# Mutating a nanobody against a bacterial BRCT domain-containing protein

Target, a bacterial BRCT domain-containing protein: MAGKTFVLSGALESMGRQEATEKIEALGGKVSGSVSKKTDFLLSGEKSGSKYTKAQELGIAIIDEDAFLALVTGGGFDL

Starting nanobody (numbered sequentially, not by an antibody scheme): QVQLQESGGGLVQPGGSLRLSCAASGSISHIIDEGWYRQTPGNQRELVATIFNNGEIFYADSLKGRFTISRENAENTVYLQMNSLKPEDTAIYYCKYAEFGDDGYLERYWGQGTQVTVSS

Structure prediction before any mutation:
Amino acid sequence: MAGKTFVLSGALESMGRQEATEKIEALGGKVSGSVSKKTDFLLSGEKSGSKYTKAQELGIAIIDEDAFLALVTGGGFDL
Amino acid sequence: QVQLQESGGGLVQPGGSLRLSCAASGSISHIIDEGWYRQTPGNQRELVATIFNNGEIFYADSLKGRFTISRENAENTVYLQMNSLKPEDTAIYYCKYAEFGDDGYLERYWGQGTQVTVSS
């Protein structure tokens, strides 16, 4: 997680954007406002949009909330 | 709607290998990520491995290179090759797909789970 740059897109079910940002930063990551070639992950919420399209065009990894929670907690989650 | 069918679980001795399969059926439009998770009794479900939309792969650190995830696009099937199995790998293994549907909304699909038991 350290040194990884995230862009947040859309609404998450389990947390707000500030909470997601705090979790990323606590693990040594960064959050950016726009997708670029330097972006490592786009964290995608409920609705697709221009950030999703840009991430696909640039070949940026896109993760949903389930994968994100697993990455930041090191633990599991309930269904 | 997408439906997932896991197979390949079972009982195996320590040091053995299993290959799990997760076949997806139905309409798949815009895949975000797909992967394998596992859950032991009394614990939360944890990520094992995932393949992102761009083909990059992430493995949980605890696997130490023993598991390999792969995808066969022609069959919409994701595999988890598990080698050098240990008793602590005993769990129900679930596959998961995430995609944006035709309406642009996120859809997440989980399989029913397949039991893997590593015991002498």

All structures and outcomes here are computed predictions, not laboratory measurements.

## Round 1: H30N + F58Y

H30N + F58Y was predicted to be tolerated, performing about as well as the starting design. In CDR1, histidine had only grazed target Y52, whereas asparagine made a hydrogen bond involving the backbone there. In CDR2, tyrosine lost the phenylalanine's contact with target L71. The gain and loss may have cancelled, and neither mutation was kept.

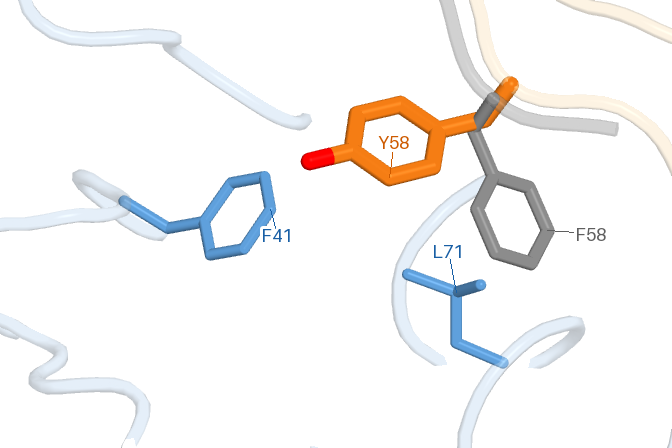
F58Y near target F41 and L71, with the old side chain gray, the new one orange and target residues blue. These views use one predicted model apiece and draw its polar contacts as dashes; the description keeps to bonds found in a majority of the models.

## Round 2: H30W + K96V

The prediction for H30W + K96V was severely damaging. The variant could not be placed reliably on the target. Valine could not supply the salt bridge from K96 in CDR3 to target D64, and tryptophan added bulk beside target Y52. Either might have been responsible, and the starting design stayed.

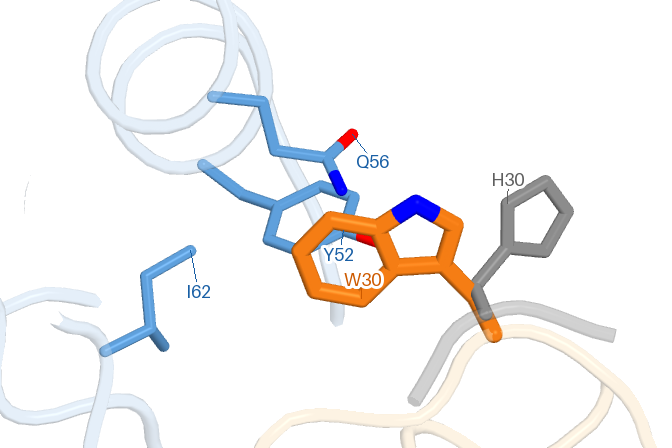
H30W near target Y52, Q56 and I62, with the variant laid onto the earlier design's pose.

## Round 3: F58L + Y59A

In CDR2, F58L + Y59A was predicted to be advantageous and became the best design so far. Leucine retained the contact with target L71 and added F77, while alanine brushed target G76 and F77, which tyrosine had not reached consistently. Binder L47 and A60 also met F77, and binder D61 formed a backbone hydrogen bond with target G76. The smaller side chains plausibly let the target's tail settle against the nanobody, outweighing lost contacts at binder D33 and N54.

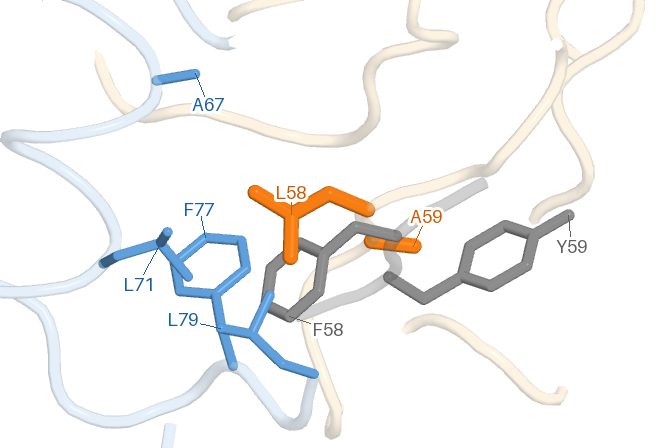
F58L + Y59A with target A67, L71, F77 and L79.

## Round 4: F52M + E56I

F52M + E56I, both in CDR2, was predicted to be damaging and was dropped. Methionine preserved the contacts with target F41, A61 and I63 and added I62. Isoleucine, like the glutamate before it, made only marginal contact, and binder K64 gained a salt bridge to target D78. These contacts did not explain the decline.

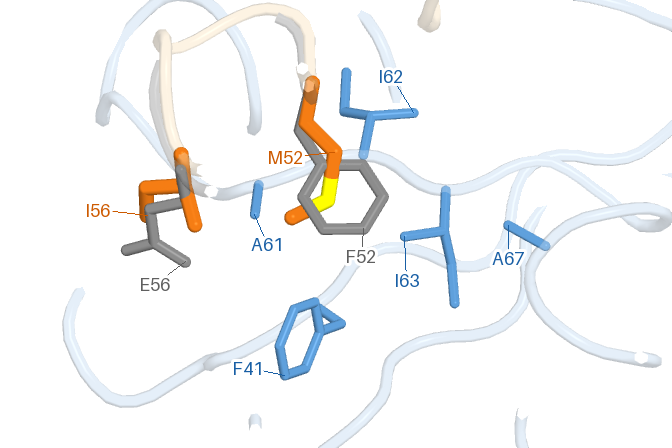
F52M + E56I with target F41, A61, I62, I63 and A67.

## Round 5: I32V

Shortening a CDR1 side chain with I32V was predicted to be tolerated. Valine still lay against target I62 and also touched D64, while binder D33 recovered its hydrogen bond to the target D64 backbone. Either branched hydrophobic residue apparently suited the site, and isoleucine was retained.

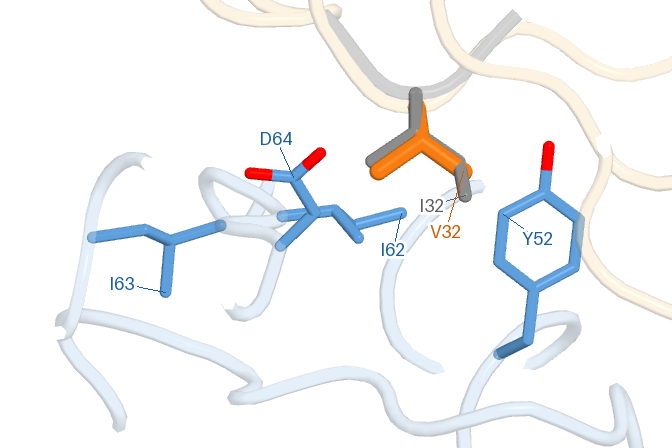
I32V with target Y52, I62, I63 and D64.

## Round 6: F52V + N53L

F52V + N53L was predicted to be damaging relative to the round 3 design and was not kept. Valine reached target A61 but no longer F41 or I63. Leucine sat against target Q56 and I62 but could not make the asparagine's hydrogen bonds to Q56 and the backbone of I60 and I62. CDR2 thus lost both hydrophobic and polar contacts, and either loss could have mattered.

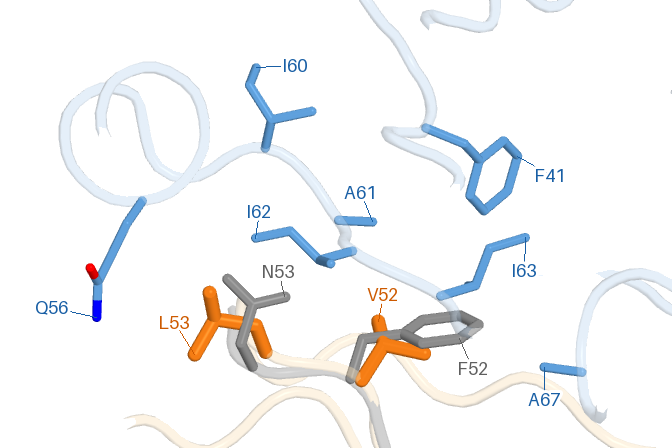
F52V + N53L with target F41, Q56, I60, A61, I62, I63 and A67.

## Round 7: D33L + F100I

D33L + F100I gave a new best design so far, the pair being predicted to be advantageous. In CDR1, aspartate had sat close to the like charge of target D64, whereas leucine rested against I63 and D64. In CDR3, isoleucine kept the contact with target Y52 but gave up K47 and S48. Relief of charge repulsion was a plausible source of the gain, although neither mutation was tested alone.

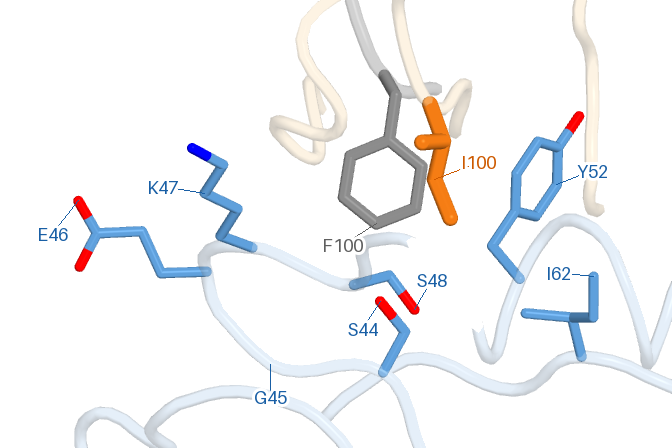
F100I with target S44, G45, E46, K47, S48, Y52 and I62.

## Round 8: L33F + K96R

The chemically conservative pair L33F + K96R was predicted to be damaging and was discarded. Arginine preserved the lysine's salt bridges to target D64 and D66, but phenylalanine lost the contact with I63. Binder N53 also lost its hydrogen bond to the target I60 backbone. The larger side chains may have shifted the fit even though the charges still matched.

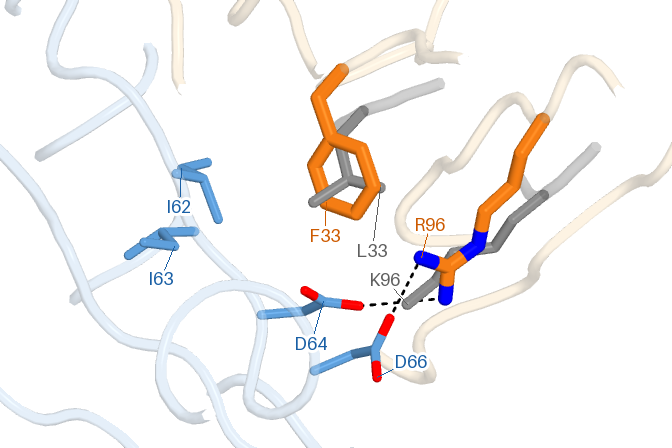
L33F + K96R with target I62, I63, D64 and D66.

## Round 9: F52P

On its own, F52P was predicted to be severely damaging, so phenylalanine stayed. Proline touched target A61 but lost I63. Binder N53 lost its hydrogen bond to the target I60 backbone, and binder L58 left target L71 and F77. Proline restricts the backbone and lacks an amide hydrogen, so it probably distorted CDR2 as well as shortening its reach.

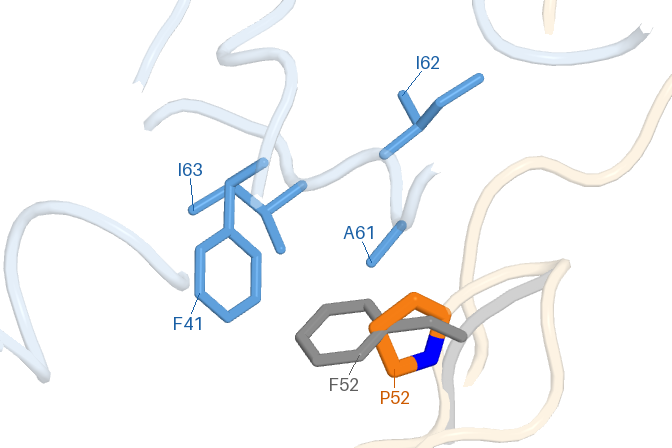
F52P with target F41, A61, I62 and I63.

## Round 10: Y105F

Y105F was predicted to be tolerated, and the round 7 design remained the best design so far. Both rings lay against target E46 and K47, suggesting that the hydroxyl of this CDR3 tyrosine contributed little.

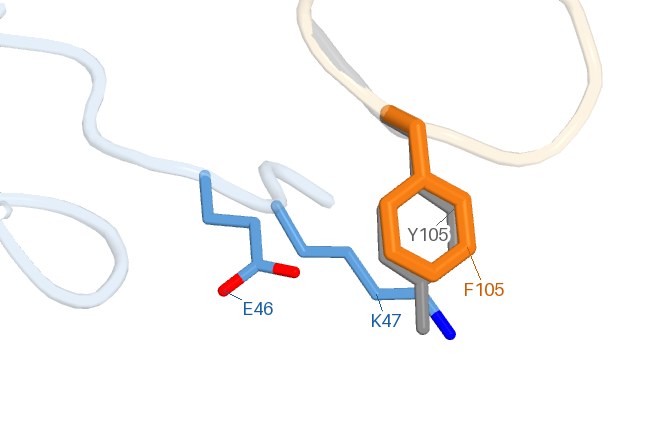
Y105F with target E46 and K47.

## Round 11: L58K + D103E

A severely damaging effect was predicted for L58K + D103E, and both were rejected. No dependable binding arrangement emerged. D103 in CDR3 had only skimmed target K47, and glutamate kept its charge. Lysine was the likelier culprit, since it put a charge where leucine had met hydrophobic target L71 and F77, but the pair did not isolate it.

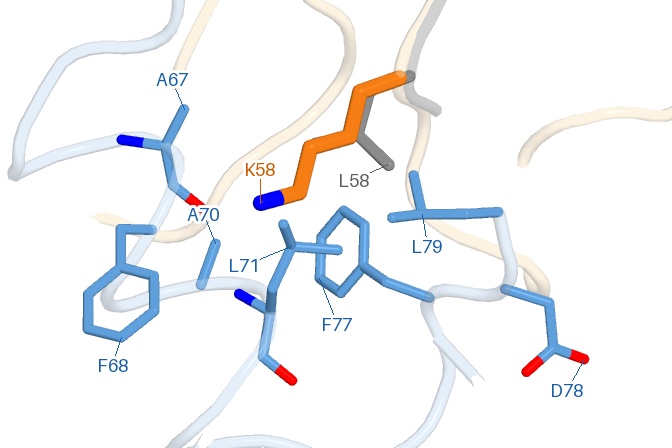
L58K near target A67, F68, A70, L71, F77, D78 and L79, with the variant laid onto the earlier design's pose.

## Round 12: I100Q + Y105D

I100Q + Y105D was predicted to be damaging and was not carried forward. Glutamine stayed against target Y52 and added a hydrogen bond involving the backbone there. Aspartate, however, hardly reached target E46 and K47, and binder L106 lost its backbone hydrogen bond with E46. A short acid may have been a poor substitute for a ring beside that glutamate.

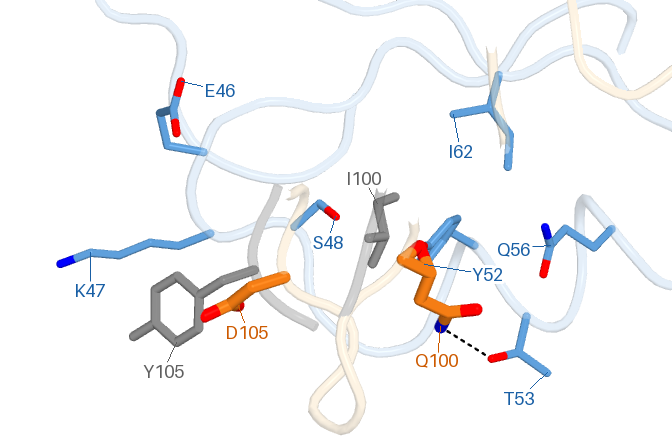
I100Q + Y105D with target E46, K47, S48, Y52, T53, Q56 and I62.

## Round 13: F52L

F52L was predicted to be advantageous, making this variant the best design so far. Phenylalanine had contacted target A61 and I63, whereas leucine contacted F41 and I63. Binder N53 now touched A61, and binder Y37 and D61 gained hydrogen bonds to the backbone of target A67 and D78, respectively. Leucine seemed long enough to reach the hydrophobic patch, yet compact enough to let its neighbors settle.

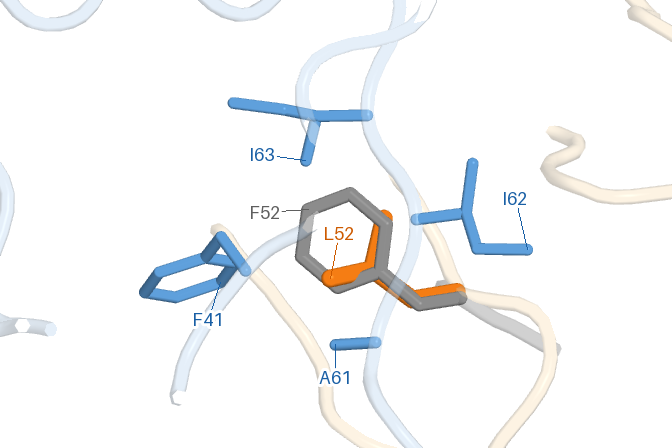
F52L with target F41, A61, I62 and I63.

## Round 14: I100Q

Tested alone on the round 13 design, I100Q was predicted to be severely damaging, and isoleucine stayed. Glutamine still met target Y52, but without the hydrogen bond seen in round 12. Binder G104 lost its backbone hydrogen bond with target S48, and binder L106 moved from target D64 toward E46. A nonpolar side chain here apparently supported CDR3 better. The result also meant that round 12 could not be blamed on Y105D alone.

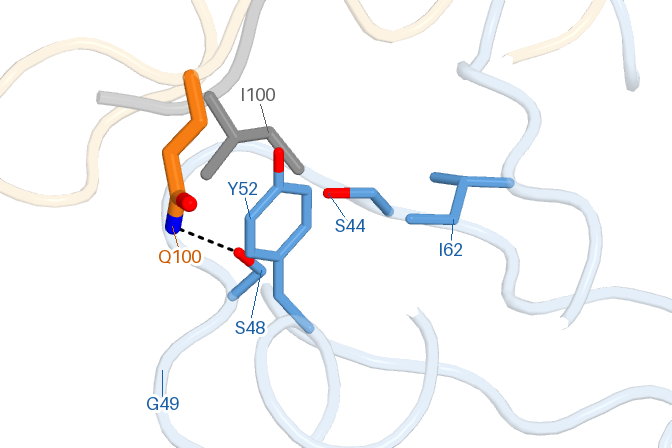
I100Q with target S44, S48, G49, Y52 and I62.

## Round 15: Y105H

Y105H was predicted to be tolerated but offered no gain and was not adopted. Histidine kept the contact with target K47 and lost E46, which binder L106 picked up. Together with round 10, this suggested that several kinds of aromatic ring could serve here.

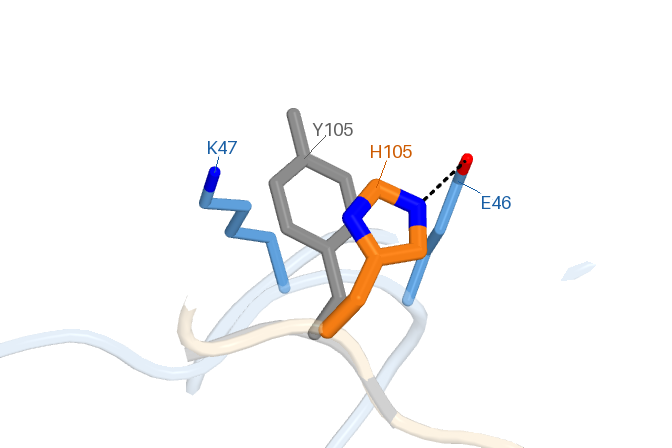
Y105H with target E46 and K47.

## Round 16: N53I + Y105E

N53I + Y105E was set aside after being predicted to be severely damaging. Isoleucine made no consistent target contact, forfeiting the asparagine's hydrogen bonds to the backbone of target I60 and I62. Glutamate only grazed target E46 and K47. Both mutations echoed earlier unfavorable pairs, with a hydrophobe at binder position 53 and an acid at 105, but their shares remained unresolved.

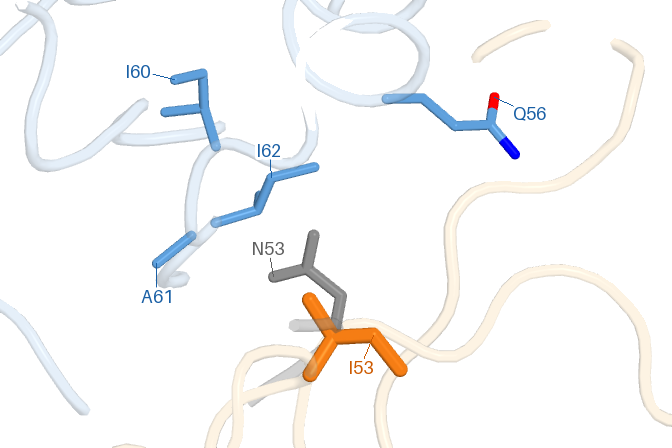
N53I with target Q56, I60, A61 and I62.

## Round 17: H30V

The single mutation H30V was predicted to be damaging, so histidine was kept. Histidine had lightly touched target Y52, and valine just as lightly touched Y52 and Q56. Binder L106 lost target D64, but other contacts were gained, leaving no clear explanation. Given the tolerated asparagine in round 1, this edge of the interface may prefer a polar residue.

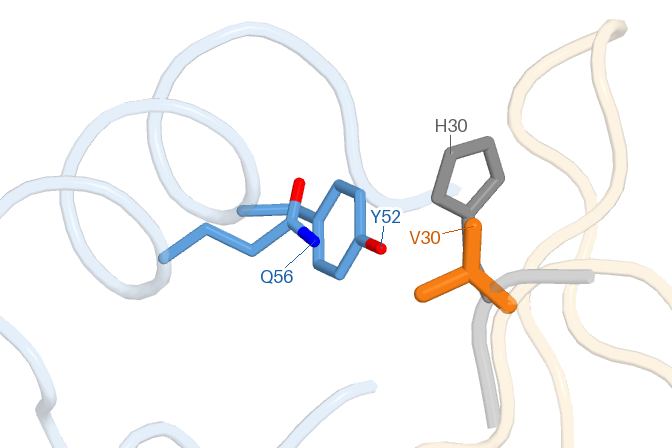
H30V with target Y52 and Q56.

## Round 18: L33W + L58D

For L33W + L58D, the predicted effect was severely damaging, and neither was kept. Tryptophan held target I63 but traded D64 for A67 and L71. Leucine 58 had by now only brushed the target, whereas aspartate met F77, D78 and L79, hydrogen bonding to the D78 backbone close to that residue's like charge. Binder Y37 lost target D66 and A67, and binder L52 lost I63. Added bulk and charge repulsion may have displaced a better fit.

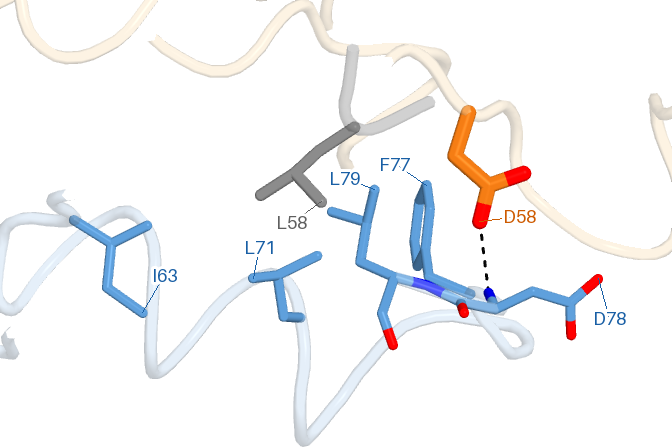
L58D with target I63, L71, F77, D78 and L79.

## Round 19: I32N + A59G

I32N + A59G was predicted to be severely damaging and was dropped. Asparagine only skimmed target I62, against which isoleucine had rested. Glycine, like alanine, made marginal contact with the target's tail, but binder D61 lost its contact with target F77 and its hydrogen bond to the D78 backbone. Lost hydrophobic contact and a more flexible backbone were both plausible causes.

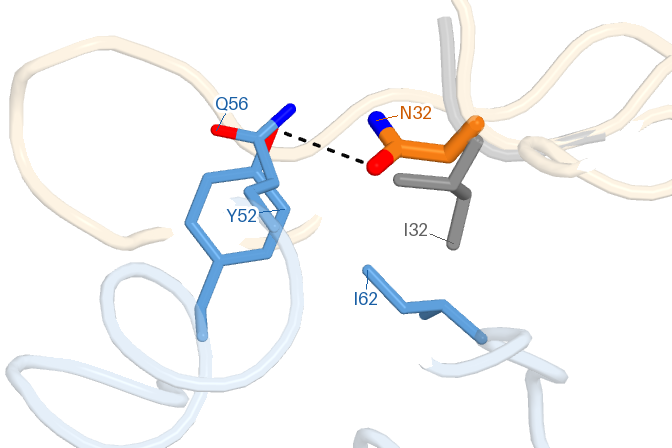
I32N with target Y52, Q56 and I62.

## The final design

The best design overall came from round 13 and carried D33L + F52L + F58L + Y59A + F100I. Its interface was modelled with confidence, and it was predicted to be strongly advantageous over the start.

Final nanobody: QVQLQESGGGLVQPGGSLRLSCAASGSISHIILEGWYRQTPGNQRELVATILNNGEILAADSLKGRFTISRENAENTVYLQMNSLKPEDTAIYYCKYAEIGDDGYLERYWGQGTQVTVSS

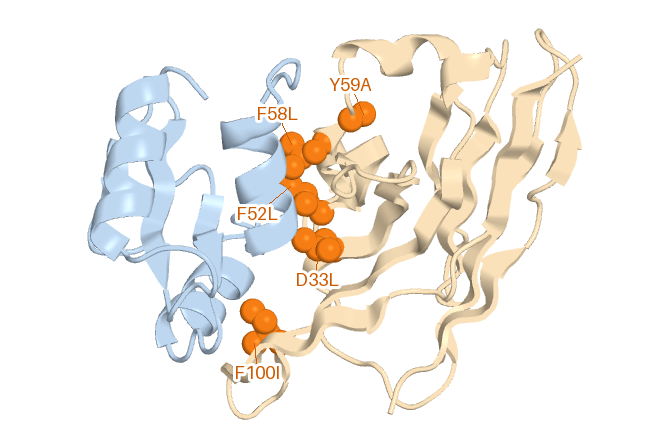
The final complex, with the target pale blue, the binder pale orange and side chains that differ from the start as orange spheres.

## What the target wants from a binder

The predictions favored medium-sized aliphatic side chains around target F41, Y52, I62 and I63: isoleucine or valine at binder position 32, leucine at 33 and 52, and isoleucine at 100. The clearest single-mutation evidence was for leucine at 52 and against glutamine at 100. Leucine at 58 with alanine at 59 was favored as a pair, apparently helping framework residues L47, A60 and D61 meet target F77.

Polar contacts completed the modelled interface. Binder N53 hydrogen bonded to the backbone of target I60 and I62, while binder G104 and L106 paired with the backbone of target S48 and E46. Binder K96 and R108 matched an acidic patch formed by target E13, D64 and D66. Binder position 105 accepted tyrosine, phenylalanine or histidine beside target K47.

The predictions argued against proline at binder position 52 and valine at 30. With less certainty, because the mutations came in pairs, they disfavored acids at 33 and 105, large aromatics at 33, either charge at 58, asparagine at 32, and replacing N53 or K96. Throughout, side chains that preserved the surrounding fit were favored over those that merely added contacts.